# An antibody Fv against the ribosome assembly protein YhbY

The surface covered by this antibody lay on YhbY, an RNA-binding protein of ribosome assembly from Calditrichota. It comprised a helix near the N-terminus, a neighbouring patch of leucine and tyrosine side chains, a short loop leading into a strand, and a glutamate-rich C-terminal tail.

Target sequence: MLSGKEKRALRAQGNQLRTEIWVGKEGISEGTLKALENSFNTKELVKIKLQENCPLEKQEVADILCRKTRSELVQILGNTILLYRPLPEEQ

Starting antibody: VH: QVQLVQSGAEVKKPGASVKVSCKASGYLLIVGAVHWVRQAPGQGLEWMGRINRNDGATKYAPRLQDRVTMTRDTSTSTVYMELSSLRSEDTAVYYCARDDKLDKVRRDYWGQGTTVTVSS VL: DVVMTQSPLSLPVTLGQPASISCKSSQSLLSSNGYTFLNWFQQRPGQSPRRLIYEASNRDSGVPDRFSGSGSGTDFTLKISRVEAEDVGVYYCMQHFQSPYTFGQGTRLEIK

Folding the sequences together gives this model.
Amino acid sequence: MLSGKEKRALRAQGNQLRTEIWVGKEGISEGTLKALENSFNTKELVKIKLQENCPLEKQEVADILCRKTRSELVQILGNTILLYRPLPEEQ
Amino acid sequence: QVQLVQSGAEVKKPGASVKVSCKASGYLLIVGAVHWVRQAPGQGLEWMGRINRNDGATKYAPRLQDRVTMTRDTSTSTVYMELSSLRSEDTAVYYCARDDKLDKVRRDYWGQGTTVTVSS
Amino acid sequence: DVVMTQSPLSLPVTLGQPASISCKSSQSLLSSNGYTFLNWFQQRPGQSPRRLIYEASNRDSGVPDRFSGSGSGTDFTLKISRVEAEDVGVYYCMQHFQSPYTFGQGTRLEIK
């Protein structure tokens, strides 16, 4: 579980990231989860954006994605969600 | 720009200890691991171990585990590697390195290396 | 320990020609999640190592596209499509599937 100091450092790095995943009118689909898993296979910090037509609230989206991908919420800022999941150094 | 800056060269006698520092830029280095790798003259690379910066947890190569200690100082963004009971075969260049999995592009960072010479 | 075996250990190449380096591990480096714990590093004369390839085939940022990695399981290859003068150095494969992490012996690339 990330400390407050760790979250602050991750938020600062997240400011430089581009959105990789969008959540729109279909909400969280199987395709959304697969795309997020694919991103987490090569990086530890992923930025998601909720589109205007998303039927889910941003906290609800964050909770579902964290649970489904075993990731941790770093930040919700506006319509963007920043998630962290460590890649292990070894198997 | 991220840099890893290591402490300067050391000359030691057998039986002594050496402590090499590796200082990193800012909060980009609060999470993740720092690895130590050494290279004897004219030889290949040998992994020595790693330290997680967030909690200080370590993993050491079994060959060295009785002699190596890795520590961190989060307030100065510095990690240390200490090798005790030095022998002539410990003569090497010692590198710290990290894989930045948080960057928007994937890359690694290495210190400039610290030469440790063990001679009688 | 996982043994990493590189071949060749010495690789003289004519400028502009391709180069190929083999790396074999004594056990599979593929996790059940599909991650391959194999990296390639370059060390130019007098410099620190730098990573070229992670997860067997992905180039690090800033690595020229003439470098490519391939393979899976236990057999891996690093290729340079056209060798340039700046490619002189020693190339290492490394496994980080399990502790201790281990490197191959290194392949010294030289311009003949």

All structures here were predicted, and every binding outcome was computed from their interfaces rather than measured. Numbering runs sequentially along each chain. Antibody residues carry the prefix VH or VL, and residues without one belong to the target.

At the start, CDR-H1 rested along the target's helix, CDR-H3 reached the patch and the loop, and both chains gathered around the tail at Glu89, Glu90 and Gln91. Each round edited the best design so far, called the baseline.

## Round 1: VL Y35K

The edit VL Y35K was made in CDR-L1, and the predicted outcome for binding was an improvement. The tyrosine had only grazed Asn41, whereas the lysine lay against it and hydrogen-bonded to its backbone. A flexible chain ending in an amine probably reached that backbone more easily than a rigid ring. VH Leu102 also gained a main-chain hydrogen bond with Leu45. The edit was carried forward.

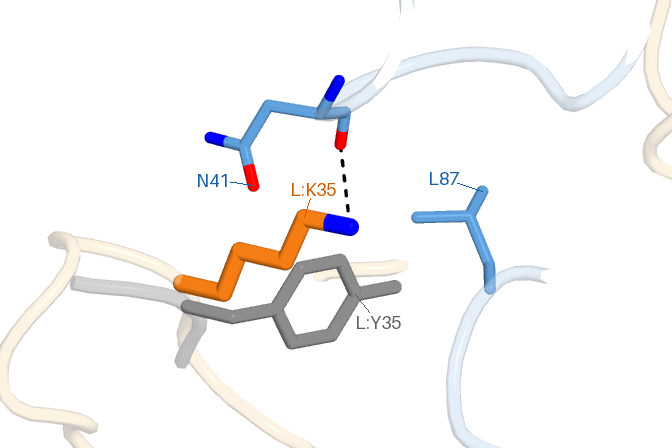
VL Y35K beside Asn41 and Leu87, with the old side chain gray, the new one orange and target residues blue. Here and below, any dashes link polar atoms that lie close in one sampled model; the discussion ignores those that don't recur across predictions.

## Round 2: VH I30V and VH K101P

Compared with the baseline, the antibody carrying VH I30V and VH K101P showed a large loss of predicted affinity. No reliable complex was modelled. VH Ile30 had touched Glu6, while VH Lys101 had paired its backbone with Glu44, rested on Leu87 and formed a salt bridge with Glu89. Proline lacks both the charge and a backbone NH, making it the likelier cause, though the edits were not separated.

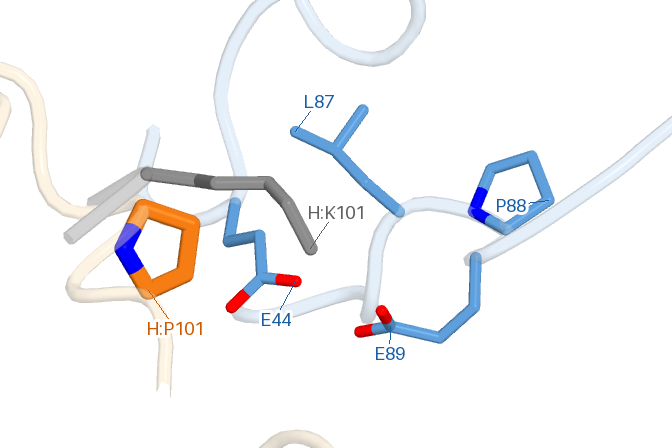
VH K101P among Glu44, Leu87, Pro88 and Glu89.

## Round 3: VH N54R and VH D103G

For the variant with VH N54R and VH D103G, modelled binding probably improved. In CDR-H2, the asparagine had scarcely reached Glu6, but the longer, positive arginine formed salt bridges with Glu6 and Glu72. In CDR-H3, glycine gave up the aspartate's packing against Leu17. VH Lys101 gained a hydrogen bond to the Leu87 backbone, and VH Leu102 lost its bond to Leu45. Charge pairing offered a plausible explanation, although the glycine may have contributed. Both edits entered the baseline.

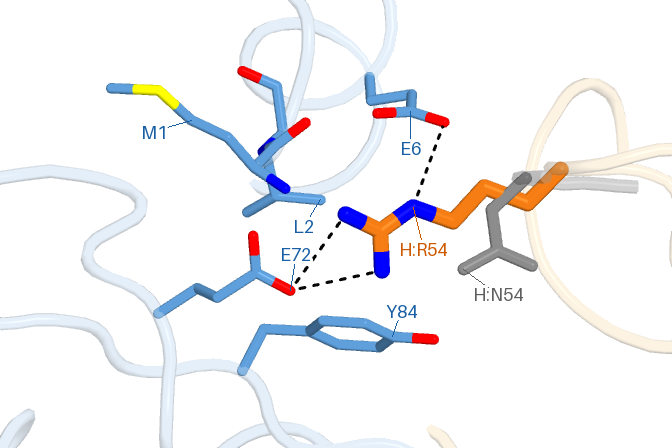
VH N54R near Met1, Leu2, Glu6 and Glu72.

## Round 4: VL Y101N

It seemed that VL Y101N left predicted affinity far lower, and the antibody could not be placed with confidence. This CDR-L3 tyrosine had lain against Glu89 and Glu90, hydrogen-bonding to the backbone of the former and the side chain of the latter. Asparagine was presumably too short to supply the same reach or surface.

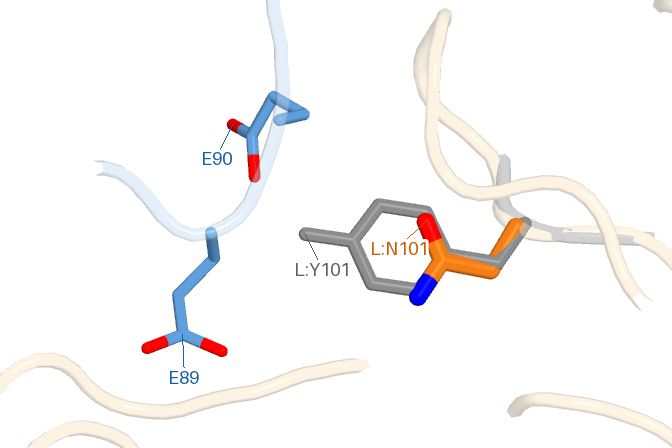
VL Y101N, laid onto the baseline pose, beside Glu89 and Glu90.

## Round 5: VH Y27N and VH L102S

VH Y27N and VH L102S were introduced together, and the result was a steep decline in computed binding. The leucine had nestled among Leu10, Gln13, Leu45 and Tyr84. Serine retained Leu45 and hydrogen-bonded to Gln13, probably a poor exchange for covering a largely nonpolar patch. VH Asn27 touched Ala9 where the tyrosine had touched Gln13, and VH Arg54 lost its hold on Glu6.

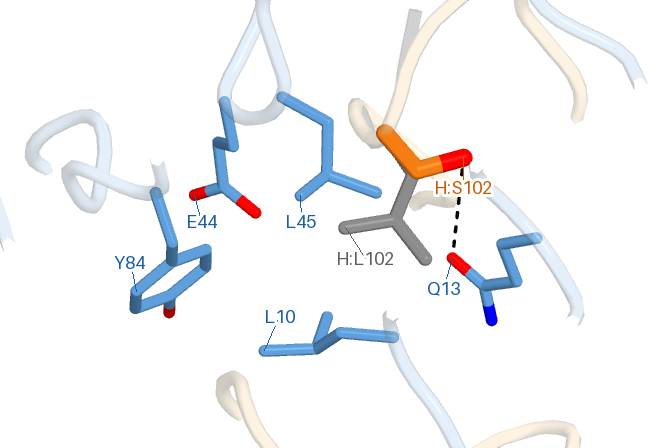
VH L102S facing Leu10, Gln13, Leu45 and Tyr84.

## Round 6: VH K59N and VL H96Y

Relative to the baseline, VH K59N with VL H96Y brought a large loss of expected affinity. The model settled on no dependable arrangement. The lysine had formed a salt bridge with Glu90, and the histidine had hydrogen-bonded to the Glu89 backbone. Lost charge, crowding by the larger ring, or both could have dislodged the tail.

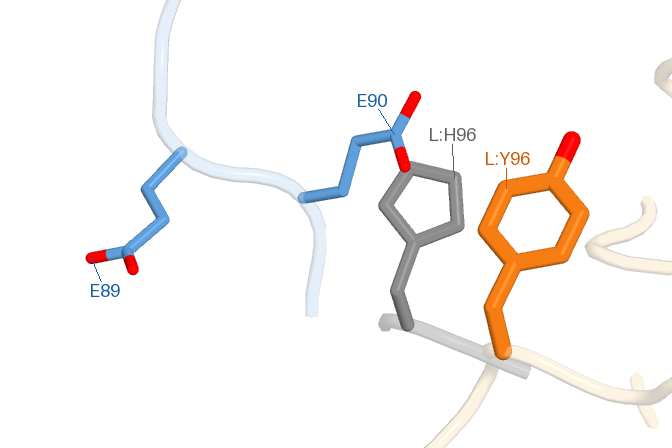
VL H96Y next to Glu89 and Glu90.

## Round 7: VH H35S

For the VH H35S variant, binding was predicted to deteriorate sharply, with no trustworthy complex to inspect. The histidine had both touched Glu89 and hydrogen-bonded to it. Serine can also donate a hydrogen bond, but its hydroxyl probably sat too close to the main chain to reach the glutamate.

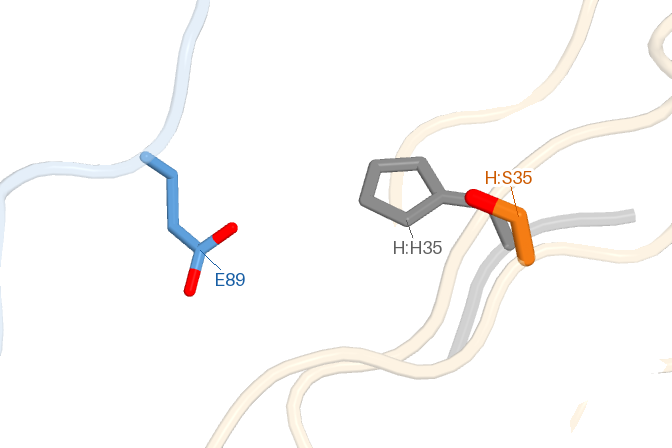
VH H35S beside Glu89.

## Round 8: VH Y27K and VH L102W

VH Y27K and VH L102W appeared to leave modelled affinity much lower. Tryptophan still met Leu10, Leu45 and Tyr84, but traded Gln13 for Glu44, and the new lysine only brushed Gln13. Elsewhere, VH Arg54 lost its salt bridge with Glu6, VH Lys101 lost its bond to Leu87, and VH Lys104 came near the like-charged Arg18. The bulky indole may have shifted the antibody, though neither edit was tested alone.

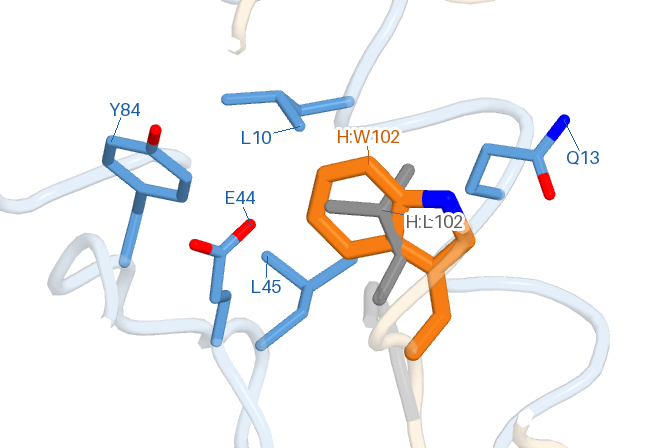
VH L102W among Leu10, Gln13, Glu44, Leu45 and Tyr84.

## Round 9: VH G103L and VL K35H

The antibody received VH G103L and VL K35H, and predicted binding declined. Leucine packed against Leu17, which glycine had hardly touched, and VH Leu102 regained its main-chain bond with Leu45. Histidine bonded to the side chain of Asn41 instead of its backbone. Meanwhile VH Ile30 left Lys5 and Glu6, and VH His35 no longer packed against Glu89. Local gains were apparently outweighed by a poorer fit elsewhere.

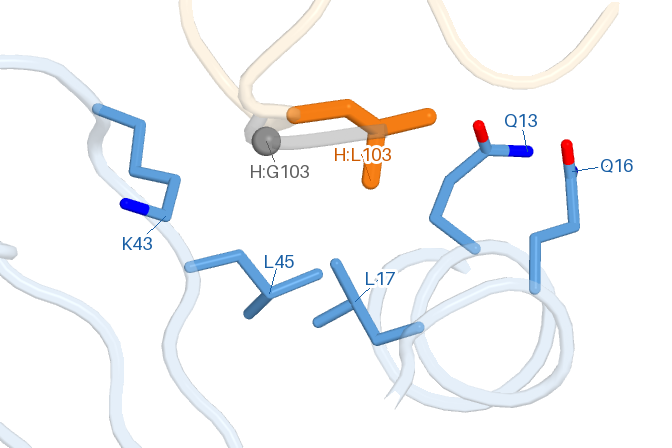
VH G103L near Gln13, Leu17, Lys43 and Leu45.

## Round 10: VH L102R and VL H96N

Against the baseline, the design with VH L102R and VL H96N showed a severe loss of computed affinity. Its position on the target was uncertain. Arginine would have brought a charge to the leucine's nonpolar seat by Leu10 and Tyr84, and asparagine may have missed the histidine's bond to the Glu89 backbone. Either could have been responsible.

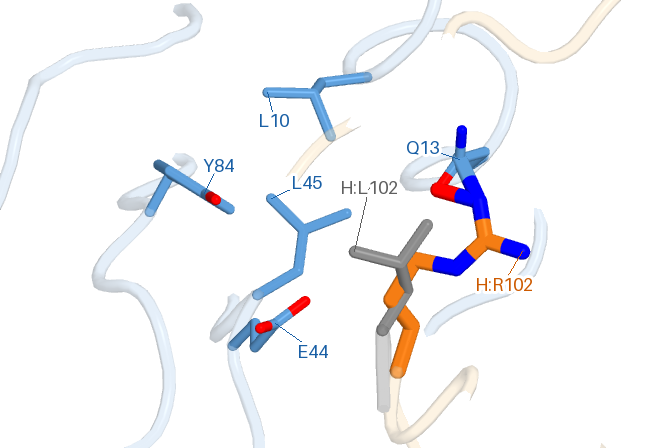
VH L102R with Leu10, Gln13, Leu45 and Tyr84.

## Round 11: VH R50Q and VL F37M

With VH R50Q and VL F37M, binding in all likelihood deteriorated greatly in the prediction, which gave no credible complex. The arginine had leaned on Glu89 and paired with Glu90, while the phenylalanine had supported Glu90 and Gln91. Removing a positive charge and a flat aromatic wall together presumably loosened the tail.

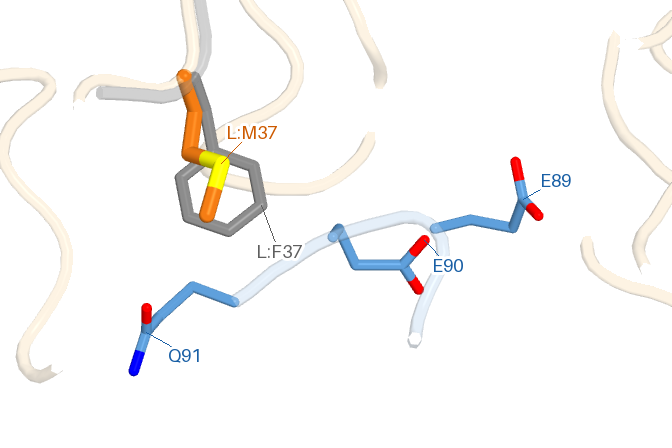
VL F37M, laid onto the baseline pose, beside Glu89, Glu90 and Gln91.

## Round 12: VH I30V and VH R53I

It seemed that VH I30V and VH R53I left predicted affinity far higher. Valine touched Glu6 and Ala9, where isoleucine had touched Lys5 and Glu6. VH Leu28 also settled against Ala9, while packing was lost between VH Tyr27 and Gln13 and between VH Arg50 and Glu89. Neither side chain at VH position 53 made a lasting target contact, so the contacts did not explain so large a gain. Removing the arginine may have helped the neighbouring loops sit against the helix. Both edits were carried forward.

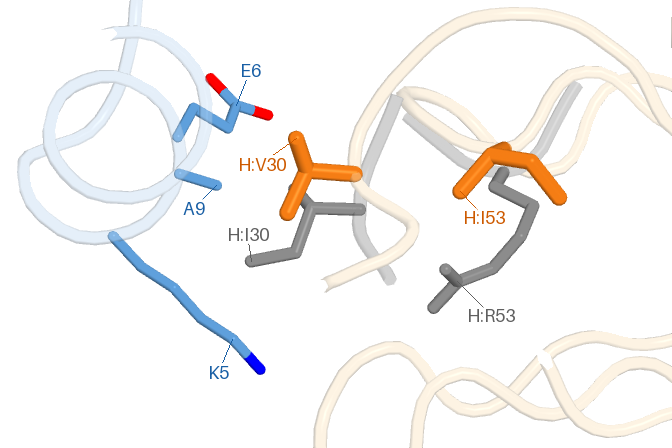
VH I30V and VH R53I, with Lys5, Glu6 and Ala9.

## Round 13: VH R54S and VH K101E

The edits VH R54S and VH K101E were made, and expected binding fell steeply, leaving no well-defined complex. In the baseline, the arginine had reached Met1 and Leu2 as well as bridging Glu6 and Glu72. Serine offered neither its length nor its charge, and glutamate put a negative charge where lysine had paired with Glu89. Both edits probably worked against these acidic sites.

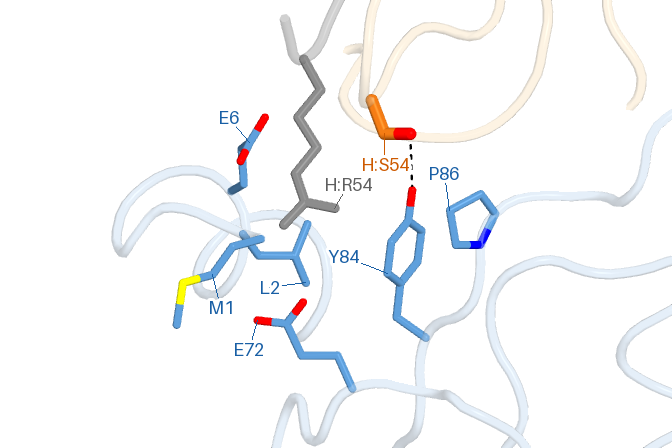
VH R54S near Met1, Leu2, Glu6 and Glu72.

## Round 14: VH Y27N and VH K101Y

Compared with the baseline, VH Y27N with VH K101Y gave a large loss of modelled affinity. The new tyrosine preserved the main-chain bond with Glu44 and the packing against Glu44 and Leu87, but not the salt bridge with Glu89 or the bond to the Leu87 backbone. VH Ala33 and VH His35 also stopped packing against Glu89. VH position 27 made only glancing contact before and after, which pointed to the missing lysine as the likelier cause.

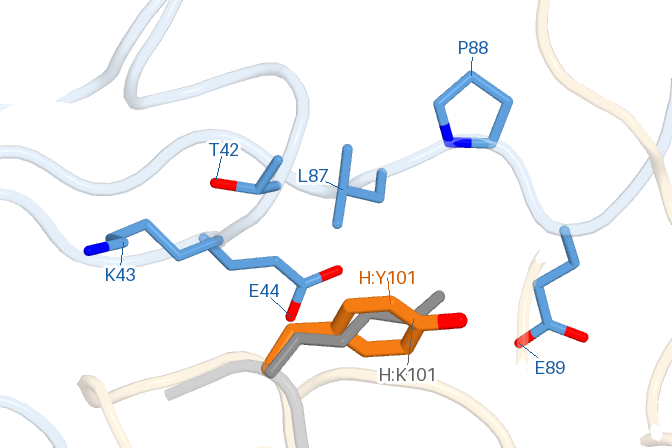
VH K101Y among Glu44, Leu87, Pro88 and Glu89.

## Round 15: VL S31R and VL Y101M

For the variant with VL S31R and VL Y101M, computed binding probably deteriorated. Arginine, like serine, only skimmed Gln91. Methionine kept the tyrosine's packing against Glu89 and Glu90 without its hydrogen bonds. VL Phe97 let go of Gln91, VL Phe37 left Glu90, and VH Asp99 came close to the like-charged Glu89. The retained packing may explain why this setback was milder than that with asparagine at the same position.

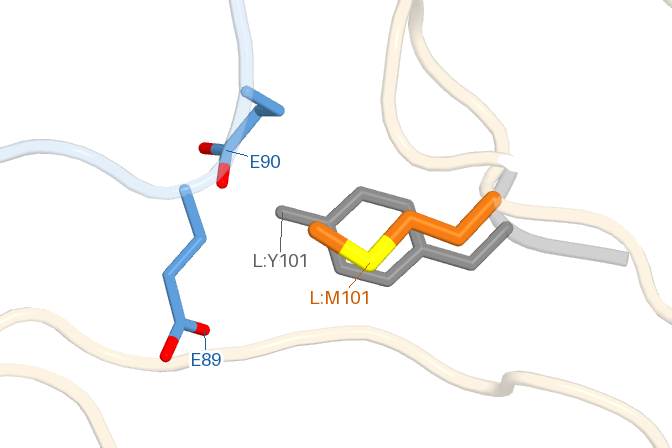
VL Y101M beside Glu89 and Glu90.

## Round 16: VH K101F

VH K101F appeared to leave predicted affinity much lower. Like tyrosine, phenylalanine kept the Glu44 contacts and the Leu87 packing while losing the Glu89 salt bridge and the Leu87 hydrogen bond. VH Arg50 switched from Glu90 to Glu89, which lost its packing with VH Ala33 and VH His35. This lone edit suggested that the lysine's charged tip helped position the tail in a way that packing could not.

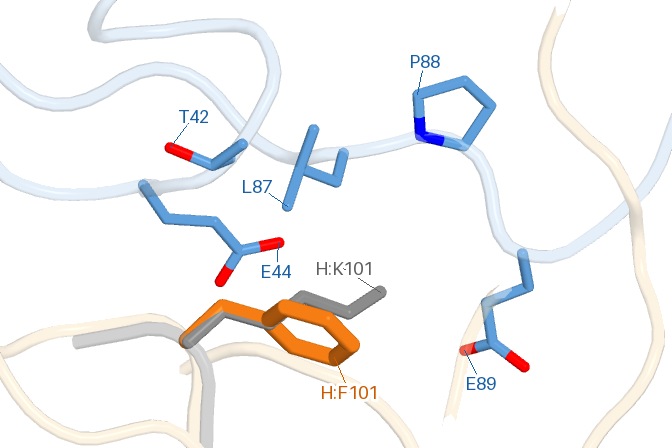
VH K101F among Glu44, Leu87, Pro88 and Glu89.

## Round 17: VH K101R and VL H96M

VH K101R and VL H96M were introduced, and the outcome was a large decline in modelled binding. Arginine kept the charge and added a bond to the Pro88 backbone, but formed its salt bridge with Glu44 instead of Glu89. Methionine lost the histidine's bond to the Glu89 backbone, and VL Tyr101 and VL Phe97 also lost their bonds to the tail's main chain. The tail seemed less well held, though the share of each edit was unknown.

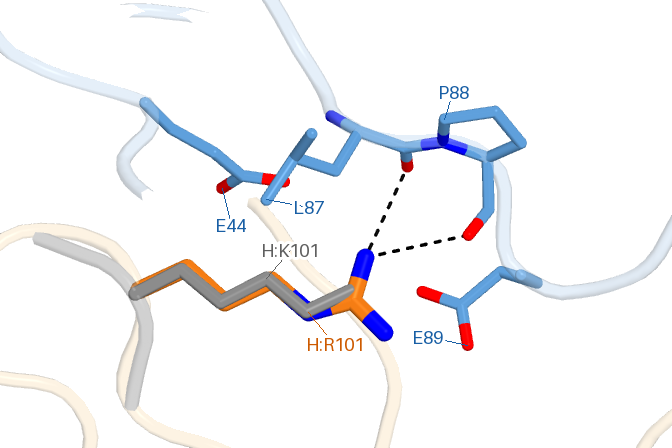
VH K101R with Glu44, Leu87, Pro88 and Glu89.

## Round 18: VH A33S and VL S31N

Relative to the baseline, the antibody carrying VH A33S and VL S31N showed essentially no change in predicted affinity. Serine touched Glu89 as alanine had, and asparagine turned a marginal contact with Gln91 into packing and a hydrogen bond. However, VL Tyr101 lost its contacts with Glu89, and VL Lys35 its packing against Asn41. Gains and losses apparently cancelled, and the baseline was retained.

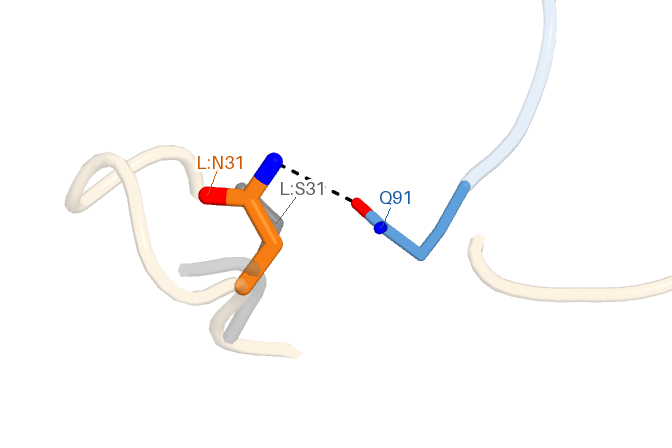
VL S31N beside Gln91.

## The highest-ranked design

The design from round 12 ranked highest, with predicted binding far better than that of the start. It carried VH I30V, R53I, N54R and D103G, together with VL Y35K.

Final antibody: VH: QVQLVQSGAEVKKPGASVKVSCKASGYLLVVGAVHWVRQAPGQGLEWMGRINIRDGATKYAPRLQDRVTMTRDTSTSTVYMELSSLRSEDTAVYYCARDDKLGKVRRDYWGQGTTVTVSS VL: DVVMTQSPLSLPVTLGQPASISCKSSQSLLSSNGKTFLNWFQQRPGQSPRRLIYEASNRDSGVPDRFSGSGSGTDFTLKISRVEAEDVGVYYCMQHFQSPYTFGQGTRLEIK

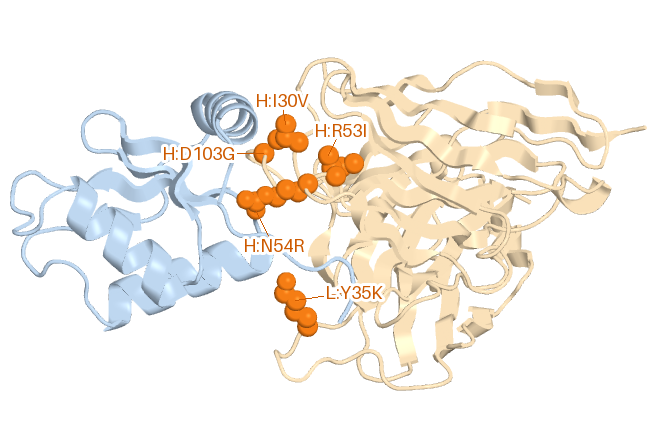
The whole final complex, with the target pale blue, the antibody pale orange and the side chains that differ from the start as orange spheres.

## What YhbY asked of a binder

The predictions favored enclosing the acidic tail with positive charges, hydrogen-bond donors and aromatic rings. Single edits gave the clearest support to VH Lys101 and VH His35 at Glu89, and to VL Tyr101 along Glu89 and Glu90. Paired edits were consistent with keeping VH Arg50 and VH Lys59 opposite Glu90, VL His96 at the tail's backbone, and VL Phe37 as its wall.

Away from the tail, the predictions favored VL Lys35 at the Asn41 backbone. On the less direct evidence of paired edits, they also favored arginine at VH 54 between Glu6 and Glu72, a medium-sized nonpolar side chain at VH 102 against Leu10 and Tyr84, glycine at VH 103, and VH Val30 combined with VH Ile53.

They disfavored shortening the donors around the tail, removing or reversing positive charges that faced glutamates, and putting polar, charged or very bulky side chains at VH 102. A new contact was of little predicted value when it came with a looser hold on Glu89.